# Side-chain changes in a minibinder designed against TsaE

TsaE is a bacterial protein involved in making the tRNA modification threonylcarbamoyladenosine. The site considered here combines a stretch of β-strand with a neighbouring region of short helices and loops, where hydrophobic side chains lie among acidic ones.

Target sequence: MGEVQMTALAARLAPALKPPFCLHLHGDLGAGKTTFVRALIQGMGYAGRVKSPTYGLLEHYPLADVQVLHLDLYRIGDPEELEFLGITDLFDEKTVLLAEWPERGGALLPAADAVLEFNHSGTERRVTILPYSSSGNALCHSFQRLL

Starting sequence of the 72-residue binder: MKFEDKNFVKYANLFYLWGVIMLRAAKKLKNEEISKLLEKYKKELRKARKEGFEEQKEEIISLFKEFLKLIN

The predicted pose of the binder on its target:
Amino acid sequence: MGEVQMTALAARLAPALKPPFCLHLHGDLGAGKTTFVRALIQGMGYAGRVKSPTYGLLEHYPLADVQVLHLDLYRIGDPEELEFLGITDLFDEKTVLLAEWPERGGALLPAADAVLEFNHSGTERRVTILPYSSSGNALCHSFQRLL
Amino acid sequence: MKFEDKNFVKYANLFYLWGVIMLRAAKKLKNEEISKLLEKYKKELRKARKEGFEEQKEEIISLFKEFLKLIN
């Protein structure tokens, strides 16, 4: 799957992301996670520039009826460190949380409604989705139809 | 409260980083004064997340400055 196809899938999936929703994105560096997240945020209606988290771990994208939080745990040293972010206090009924490197977050990271797996097989990128809640099931059905 | 949203990410990331620095110091040095200060920091940070960073940031800044004096 190329970048254009990945971006198009993200943009078409974006309307199915209804708050509250926690999406975990697993995959190695360069697997396409951040590109996919950018396309999701833009597809949800954010008109501004979507920035990569430079040295912070959190970005916030306010929309009309939704807030999108983009969390990147690549640099976290220990799950206990998430205490100082208070992500559970920030994640409410109007929030869509997009978490990269969720395995580094431990118990303080909100539980996934769905998980995206970004894999390499040689030079190809593959995206798979697994549901963990009723909201996750709805997203997975939408995602499978788009494939 | 729209102005708080404009600075939300700035303070969230900054105060996260400061908390990590204090936590790592508390574990490495095993210093009771640093540990007590860290607990105050956690409490003030939770309050600030609830009440707004702009309204409560000076208390958090003060605690981090106190931490810096302890490690000098």

All structures and changes in binding described here are computed predictions, and none is confirmed by measurement. Each mutant is made from, and compared with, the best design available at that point, called the parent sequence. Changes always refer to the binder.

## The binder's helices and the surfaces around target His60 and Phe84

Mutant 1 carries D5E and L38A, and its predicted interaction loses much of the strength of the parent sequence. Binder Asp5, in the N-terminal loop, only grazes target His60, whereas Leu38 in helix 2 rests against target Phe84. Alanine would remove much of that hydrophobic cover, but the mutant cannot be placed reliably on the target, and the effects of the two changes cannot be separated.

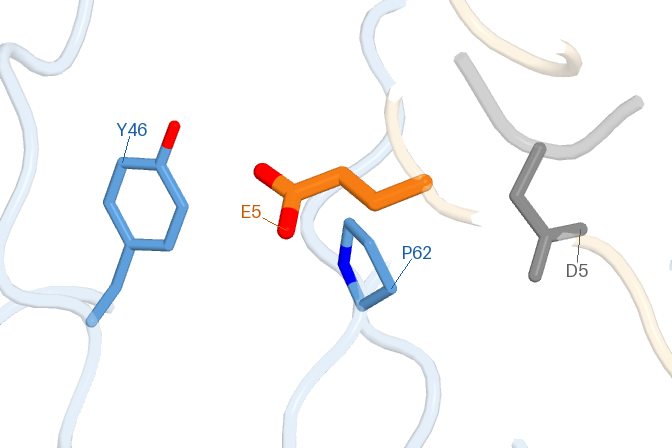
The D5E change, with the old side chain in gray, the new one in orange, and target Tyr46 and Pro62 in blue. In every panel, a dashed line is a polar contact in that particular model; the text counts only contacts that most of the models share.

After V9L and Y16Q in mutant 2, the modelled interface is plausibly far less stable. In helix 1 of the parent sequence, Val9 meets target Glu59 and His60, while Tyr16 lies among target Leu57, Glu81, Phe84 and Leu85. No dependable complex emerges for the mutant. A flexible, polar glutamine is probably a poor substitute for a ring in these largely hydrophobic surroundings, although Leu9 may also contribute.

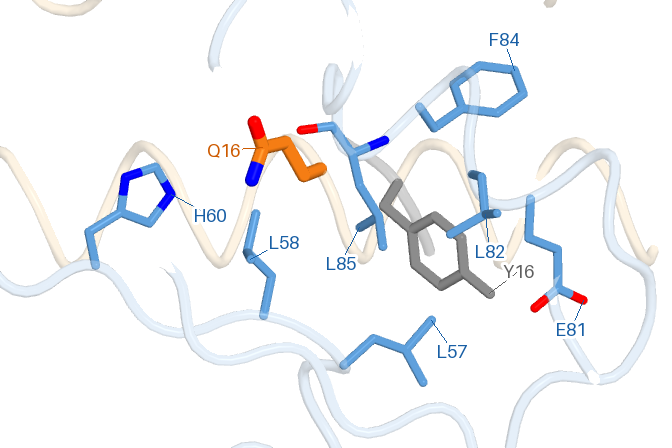
The Y16Q change, with target residues including Leu57, Glu81, Phe84 and Leu85.

Scoring mutant 3, V9N with L23I, suggests much poorer predicted binding. Binder Asn9 stays against target Glu59 and His60, adding hydrogen bonds to the former and to the backbone of the latter. Further along helix 1, Ile23 touches target Glu80 and Phe84 as leucine does, and binder Lys42 gains a salt bridge to target Glu83. These contacts do not explain the loss, and they show that added polar interactions need not improve a design.

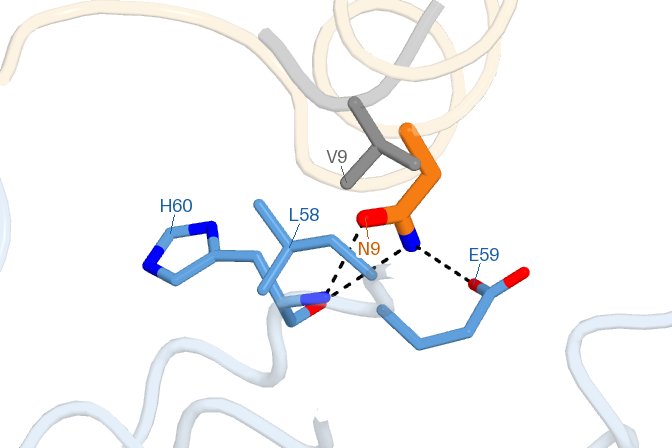
The V9N change beside target Leu58, Glu59 and His60.

With F8L and K42G, mutant 4 is predicted to rank far below the parent sequence as a binder. Binder Phe8 in helix 1 originally contacts target His60 and Leu90, and Lys42 in helix 2 lies along target Glu83 and Phe84. The mutant has no well-defined placement. Glycine removes the side chain altogether and tends to destabilize helices, which offers one possible explanation.

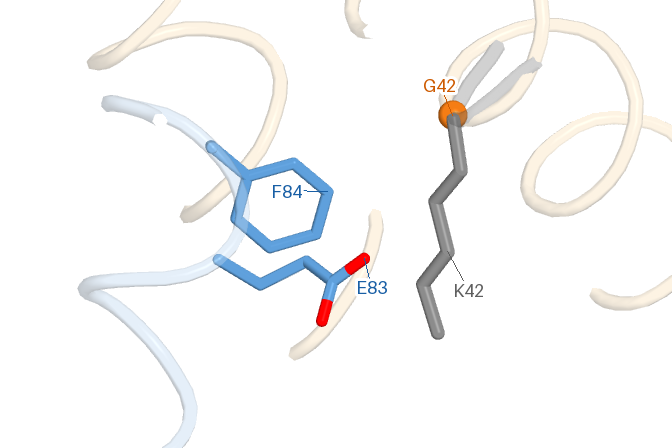
The K42G change near target Glu83 and Phe84, with the mutant superimposed on the earlier design's pose.

There is reason to expect that F8L and L45F, in mutant 5, make binding much weaker. Binder Leu45 is another helix 2 residue bordering target Phe84, and a rigid phenyl ring might crowd that spot. The binding arrangement is again unresolved, however, and because F8L is shared with mutant 4, it could contribute to both losses.

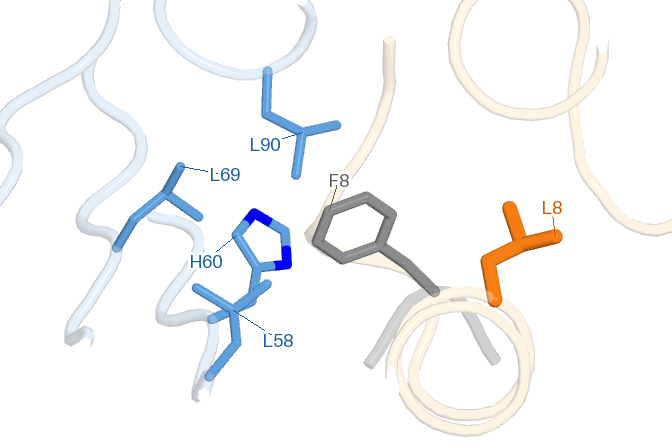
The F8L change near target Leu58, His60, Leu69 and Leu90, with the mutant superimposed on the earlier design's pose.

## The target's Leu85–Leu90 segment and the neighbouring strand

Mutant 6 combines F3M and R49Y, and its predicted interaction gains strength over the parent sequence. In the binder's N-terminal loop, Phe3 has no persistent partner, whereas the flexible Met3 reaches target His60, Gln67 and Leu90. In helix 2, Tyr49 gives up arginine's salt bridge to target Asp89 but lies across target Leu85, Gly86, Asp89 and Leu90, with a hydrogen bond to the Gly86 backbone. Glycine leaves its main chain accessible, which may suit a flat ring with a polar tip.

The salt bridge to target Glu83 also passes from binder Arg46 to Lys42. Better coverage around target Leu90 plausibly underlies the gain, though neither change can be credited alone. Both are carried forward.

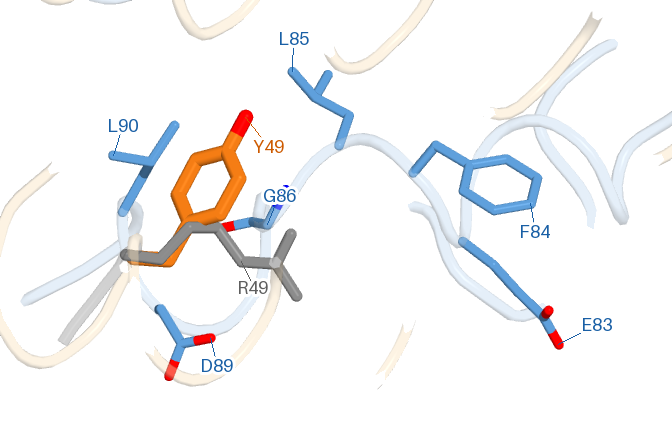
The R49Y change, with target residues including Leu85, Gly86, Asp89 and Leu90.

The modelled interface after N13Y and R24I, in mutant 7, is plausibly less stable. Binder Asn13 in helix 1 forms hydrogen bonds with the backbone of target Leu57 and Leu58, a role suited to a small amide, whereas tyrosine keeps only the contact with target Gly56. In the same helix, Ile24 cannot replace arginine's salt bridge to target Glu81. Either polar loss could account for the decline, and the parent sequence is kept.

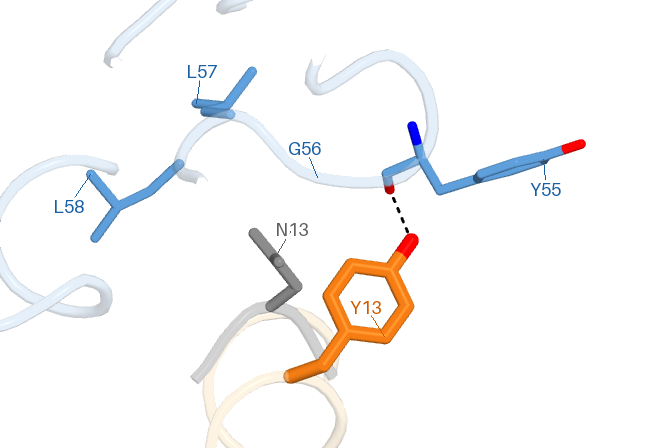
The N13Y change beside target Tyr55, Gly56, Leu57 and Leu58.

Scoring F8M with V20W, mutant 8, points to far poorer computed binding. In the parent sequence, Phe8 touches target Leu90, and Val20 in helix 1 sits against target Glu81. Tryptophan may be too bulky for the space that valine occupies, but without a trustworthy model of the complex this remains an inference.

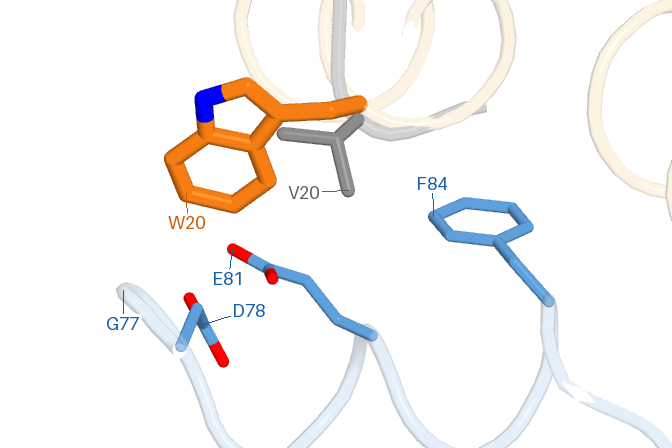
The V20W change near target Gly77, Asp78, Glu81 and Phe84.

With V9L and Y49K, mutant 9 is expected to rank far below the parent sequence. It finds no convincing position on TsaE. Lysine could in principle pair with target Asp89, but it lacks the broad ring that binder Tyr49 lays over that segment. V9L also appears in mutant 2, so a poor fit of leucine beside target Glu59 and His60 is possible too.

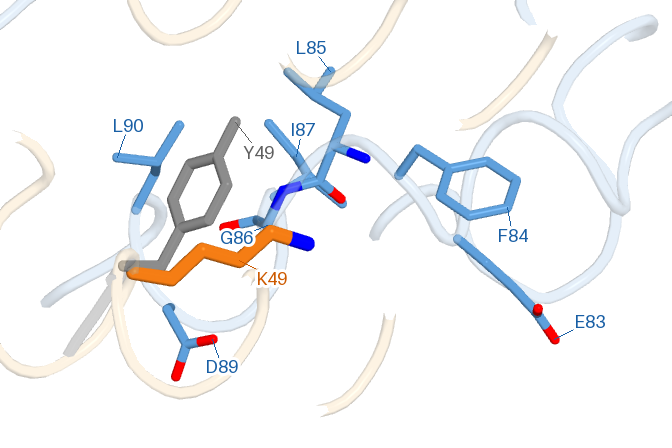
The Y49K change near target Leu85, Gly86, Asp89 and Leu90, with the mutant superimposed on the earlier design's pose.

## The target's Glu80–Phe84 helix and its flanks

A12F and L23Y, in mutant 10, are expected to make binding much weaker. Binder Ala12 in helix 1 scarcely reaches target Leu58, while phenylalanine engages it along with target His60. Binder Tyr23 retains leucine's contacts with target Glu80, Glu81 and Phe84 and adds a hydrogen bond to target Asp78. However, binder Val9 loses target His60, and binder Asn13 loses its contact with target Gly56 and its bond to the Leu57 backbone. The larger rings may gain their contacts by displacing helix 1 from the strand.

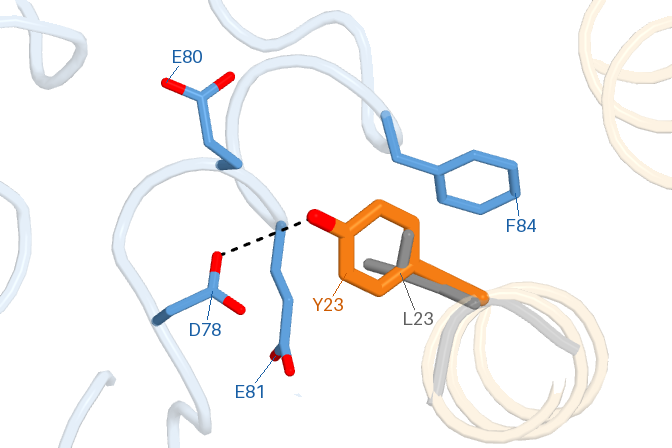
The L23Y change near target Asp78, Glu80, Glu81 and Phe84, with the old binder superimposed on the new pose.

The predicted interaction of mutant 11, bearing Y41V and Y49V, weakens sharply against the parent sequence. Binder Val41 in helix 2 still touches target Phe84, as tyrosine does. Binder Val49 keeps target Asp89 and Leu90 but no longer reaches Leu85 or Gly86, and the backbone hydrogen bond disappears. The shorter reach is a plausible cause, as is placing β-branched residues in a helix.

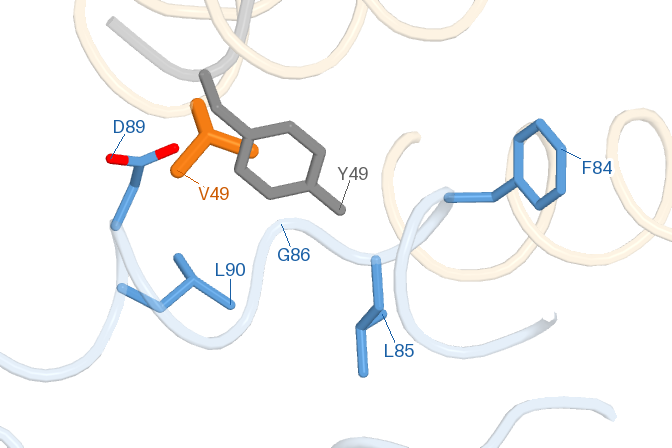
The Y49V change beside target Phe84, Leu85, Gly86, Asp89 and Leu90.

After R24Y and Y41V in mutant 12, the computed interface is plausibly much less stable. Neither new side chain holds a lasting contact, so binder position 24 loses its salt bridge to target Glu81 and position 41 leaves target Phe84. Binder Asn13 also loses its hydrogen bonds to the target backbone. New interactions, including a salt bridge from binder Lys42 to target Glu80, apparently do not compensate.

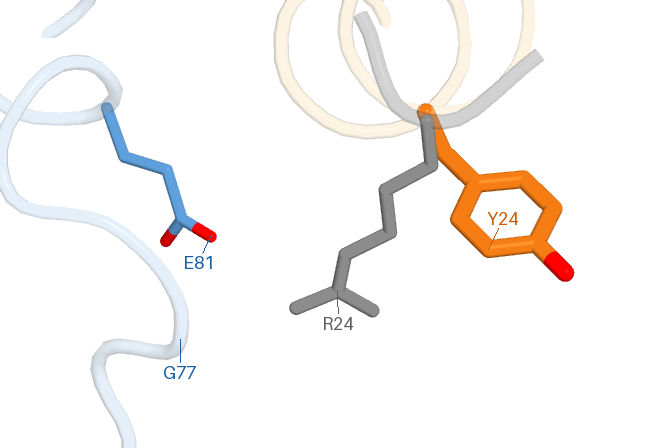
The R24Y change near target Gly77 and Glu81.

Scoring mutant 13, which pairs R24Y with Y49K, suggests much poorer predicted binding. No reliable complex is obtained. The changes remove the positive charge facing target Glu81 and the ring covering target Gly86. Each also occurs in an earlier unfavourable mutant, which is consistent with a role for binder Arg24 and Tyr49 but isolates neither.

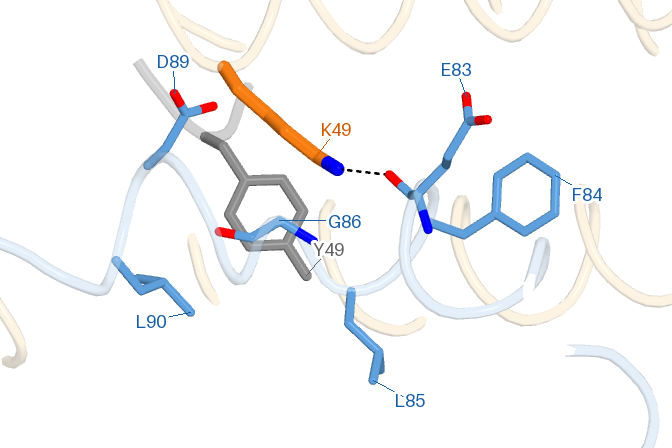
The Y49K change, with target residues including Leu85, Gly86, Asp89 and Leu90.

## The hydrophobic surface around target Leu57 and Phe84

With F8V and Y16W, mutant 14 is predicted to rank above the parent sequence as a binder. Binder Trp16 keeps tyrosine's contacts with target Leu57 and Phe84, extends to target Ile76, and forms a hydrogen bond to the backbone of target Glu81. The indole appears to suit this spot by combining a wider hydrophobic face with an NH donor. Binder Val8 only brushes target Leu90, so a ring at position 8 is dispensable in this setting. The contacts point to Trp16, but the changes are not tested separately, and both enter the parent sequence.

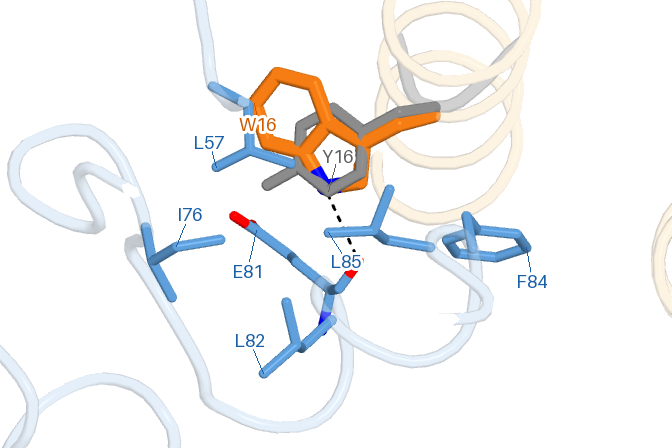
The Y16W change, with target residues including Leu57, Ile76, Glu81 and Phe84.

There is reason to expect that M1F and K42I, in mutant 15, make binding far weaker. The binder's terminal Met1 rests on target Leu90, whereas Phe1 finds no stable partner. Binder Lys42 offers its charge to target Glu83 and its aliphatic stem to target Phe84, while isoleucine touches target Leu85 instead. The whole binder sits differently, perhaps because the lost contacts help to orient it.

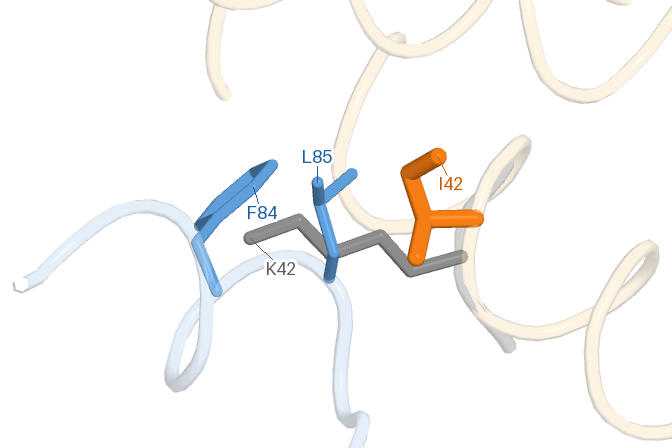
The K42I change near target Phe84 and Leu85, with the old binder superimposed on the new pose.

Mutant 16 carries W16F and L38F, and its modelled interaction loses a great deal of strength against the parent sequence. Binder Phe16 contacts target Leu57, Ile76, Glu81, Phe84 and Leu85, but its ring cannot donate the hydrogen bond to the Glu81 backbone. Binder Phe38 remains against target Phe84, and binder Arg46 regains its salt bridge to target Glu83. The missing donor may matter, as may the added bulk at position 38.

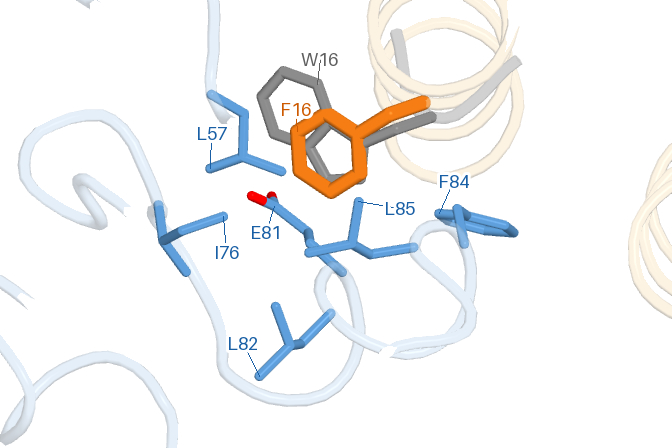
The W16F change, with target residues including Leu57, Ile76, Glu81 and Phe84.

## The interface as a whole

The best design is mutant 14, which differs from the starting sequence by F3M, F8V, Y16W and R49Y. It is predicted to bind far better than the start, and its interface is modelled with confidence.

Final sequence: MKMEDKNVVKYANLFWLWGVIMLRAAKKLKNEEISKLLEKYKKELRKAYKEGFEEQKEEIISLFKEFLKLIN

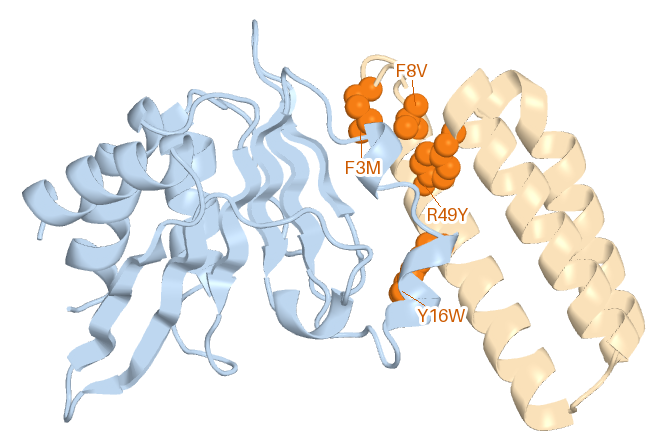
The final complex, with TsaE in pale blue, the binder in pale orange, and side chains that differ from the start as orange spheres.

The predictions favour a binder that surrounds target Phe84, here using Trp16, Leu23, Leu38, Tyr41, Leu45 and the stem of Lys42. At binder positions 16 and 49, they favour aromatic side chains that can also bond to the target backbone: tryptophan at target Glu81 and tyrosine at target Gly86. On the binder's N-terminal side, flexible Met1 and Met3 cover target Leu90, compact Val9 meets target His60, and the amide of Asn13 engages the backbone of target Leu57 and Leu58. Basic binder residues Arg24, Lys27 and Lys42 pair with target Glu81, Glu80 and Glu83, respectively.

Because all changes come in pairs, preferences at single positions remain inferences. Within that limit, the predictions favour keeping binder positions 12 and 20 small, and avoiding leucine or asparagine at 9, loss of the amide at 13, loss of positive charge at 24 or 42, and replacement of the hydrogen-bonding rings at 16 and 49.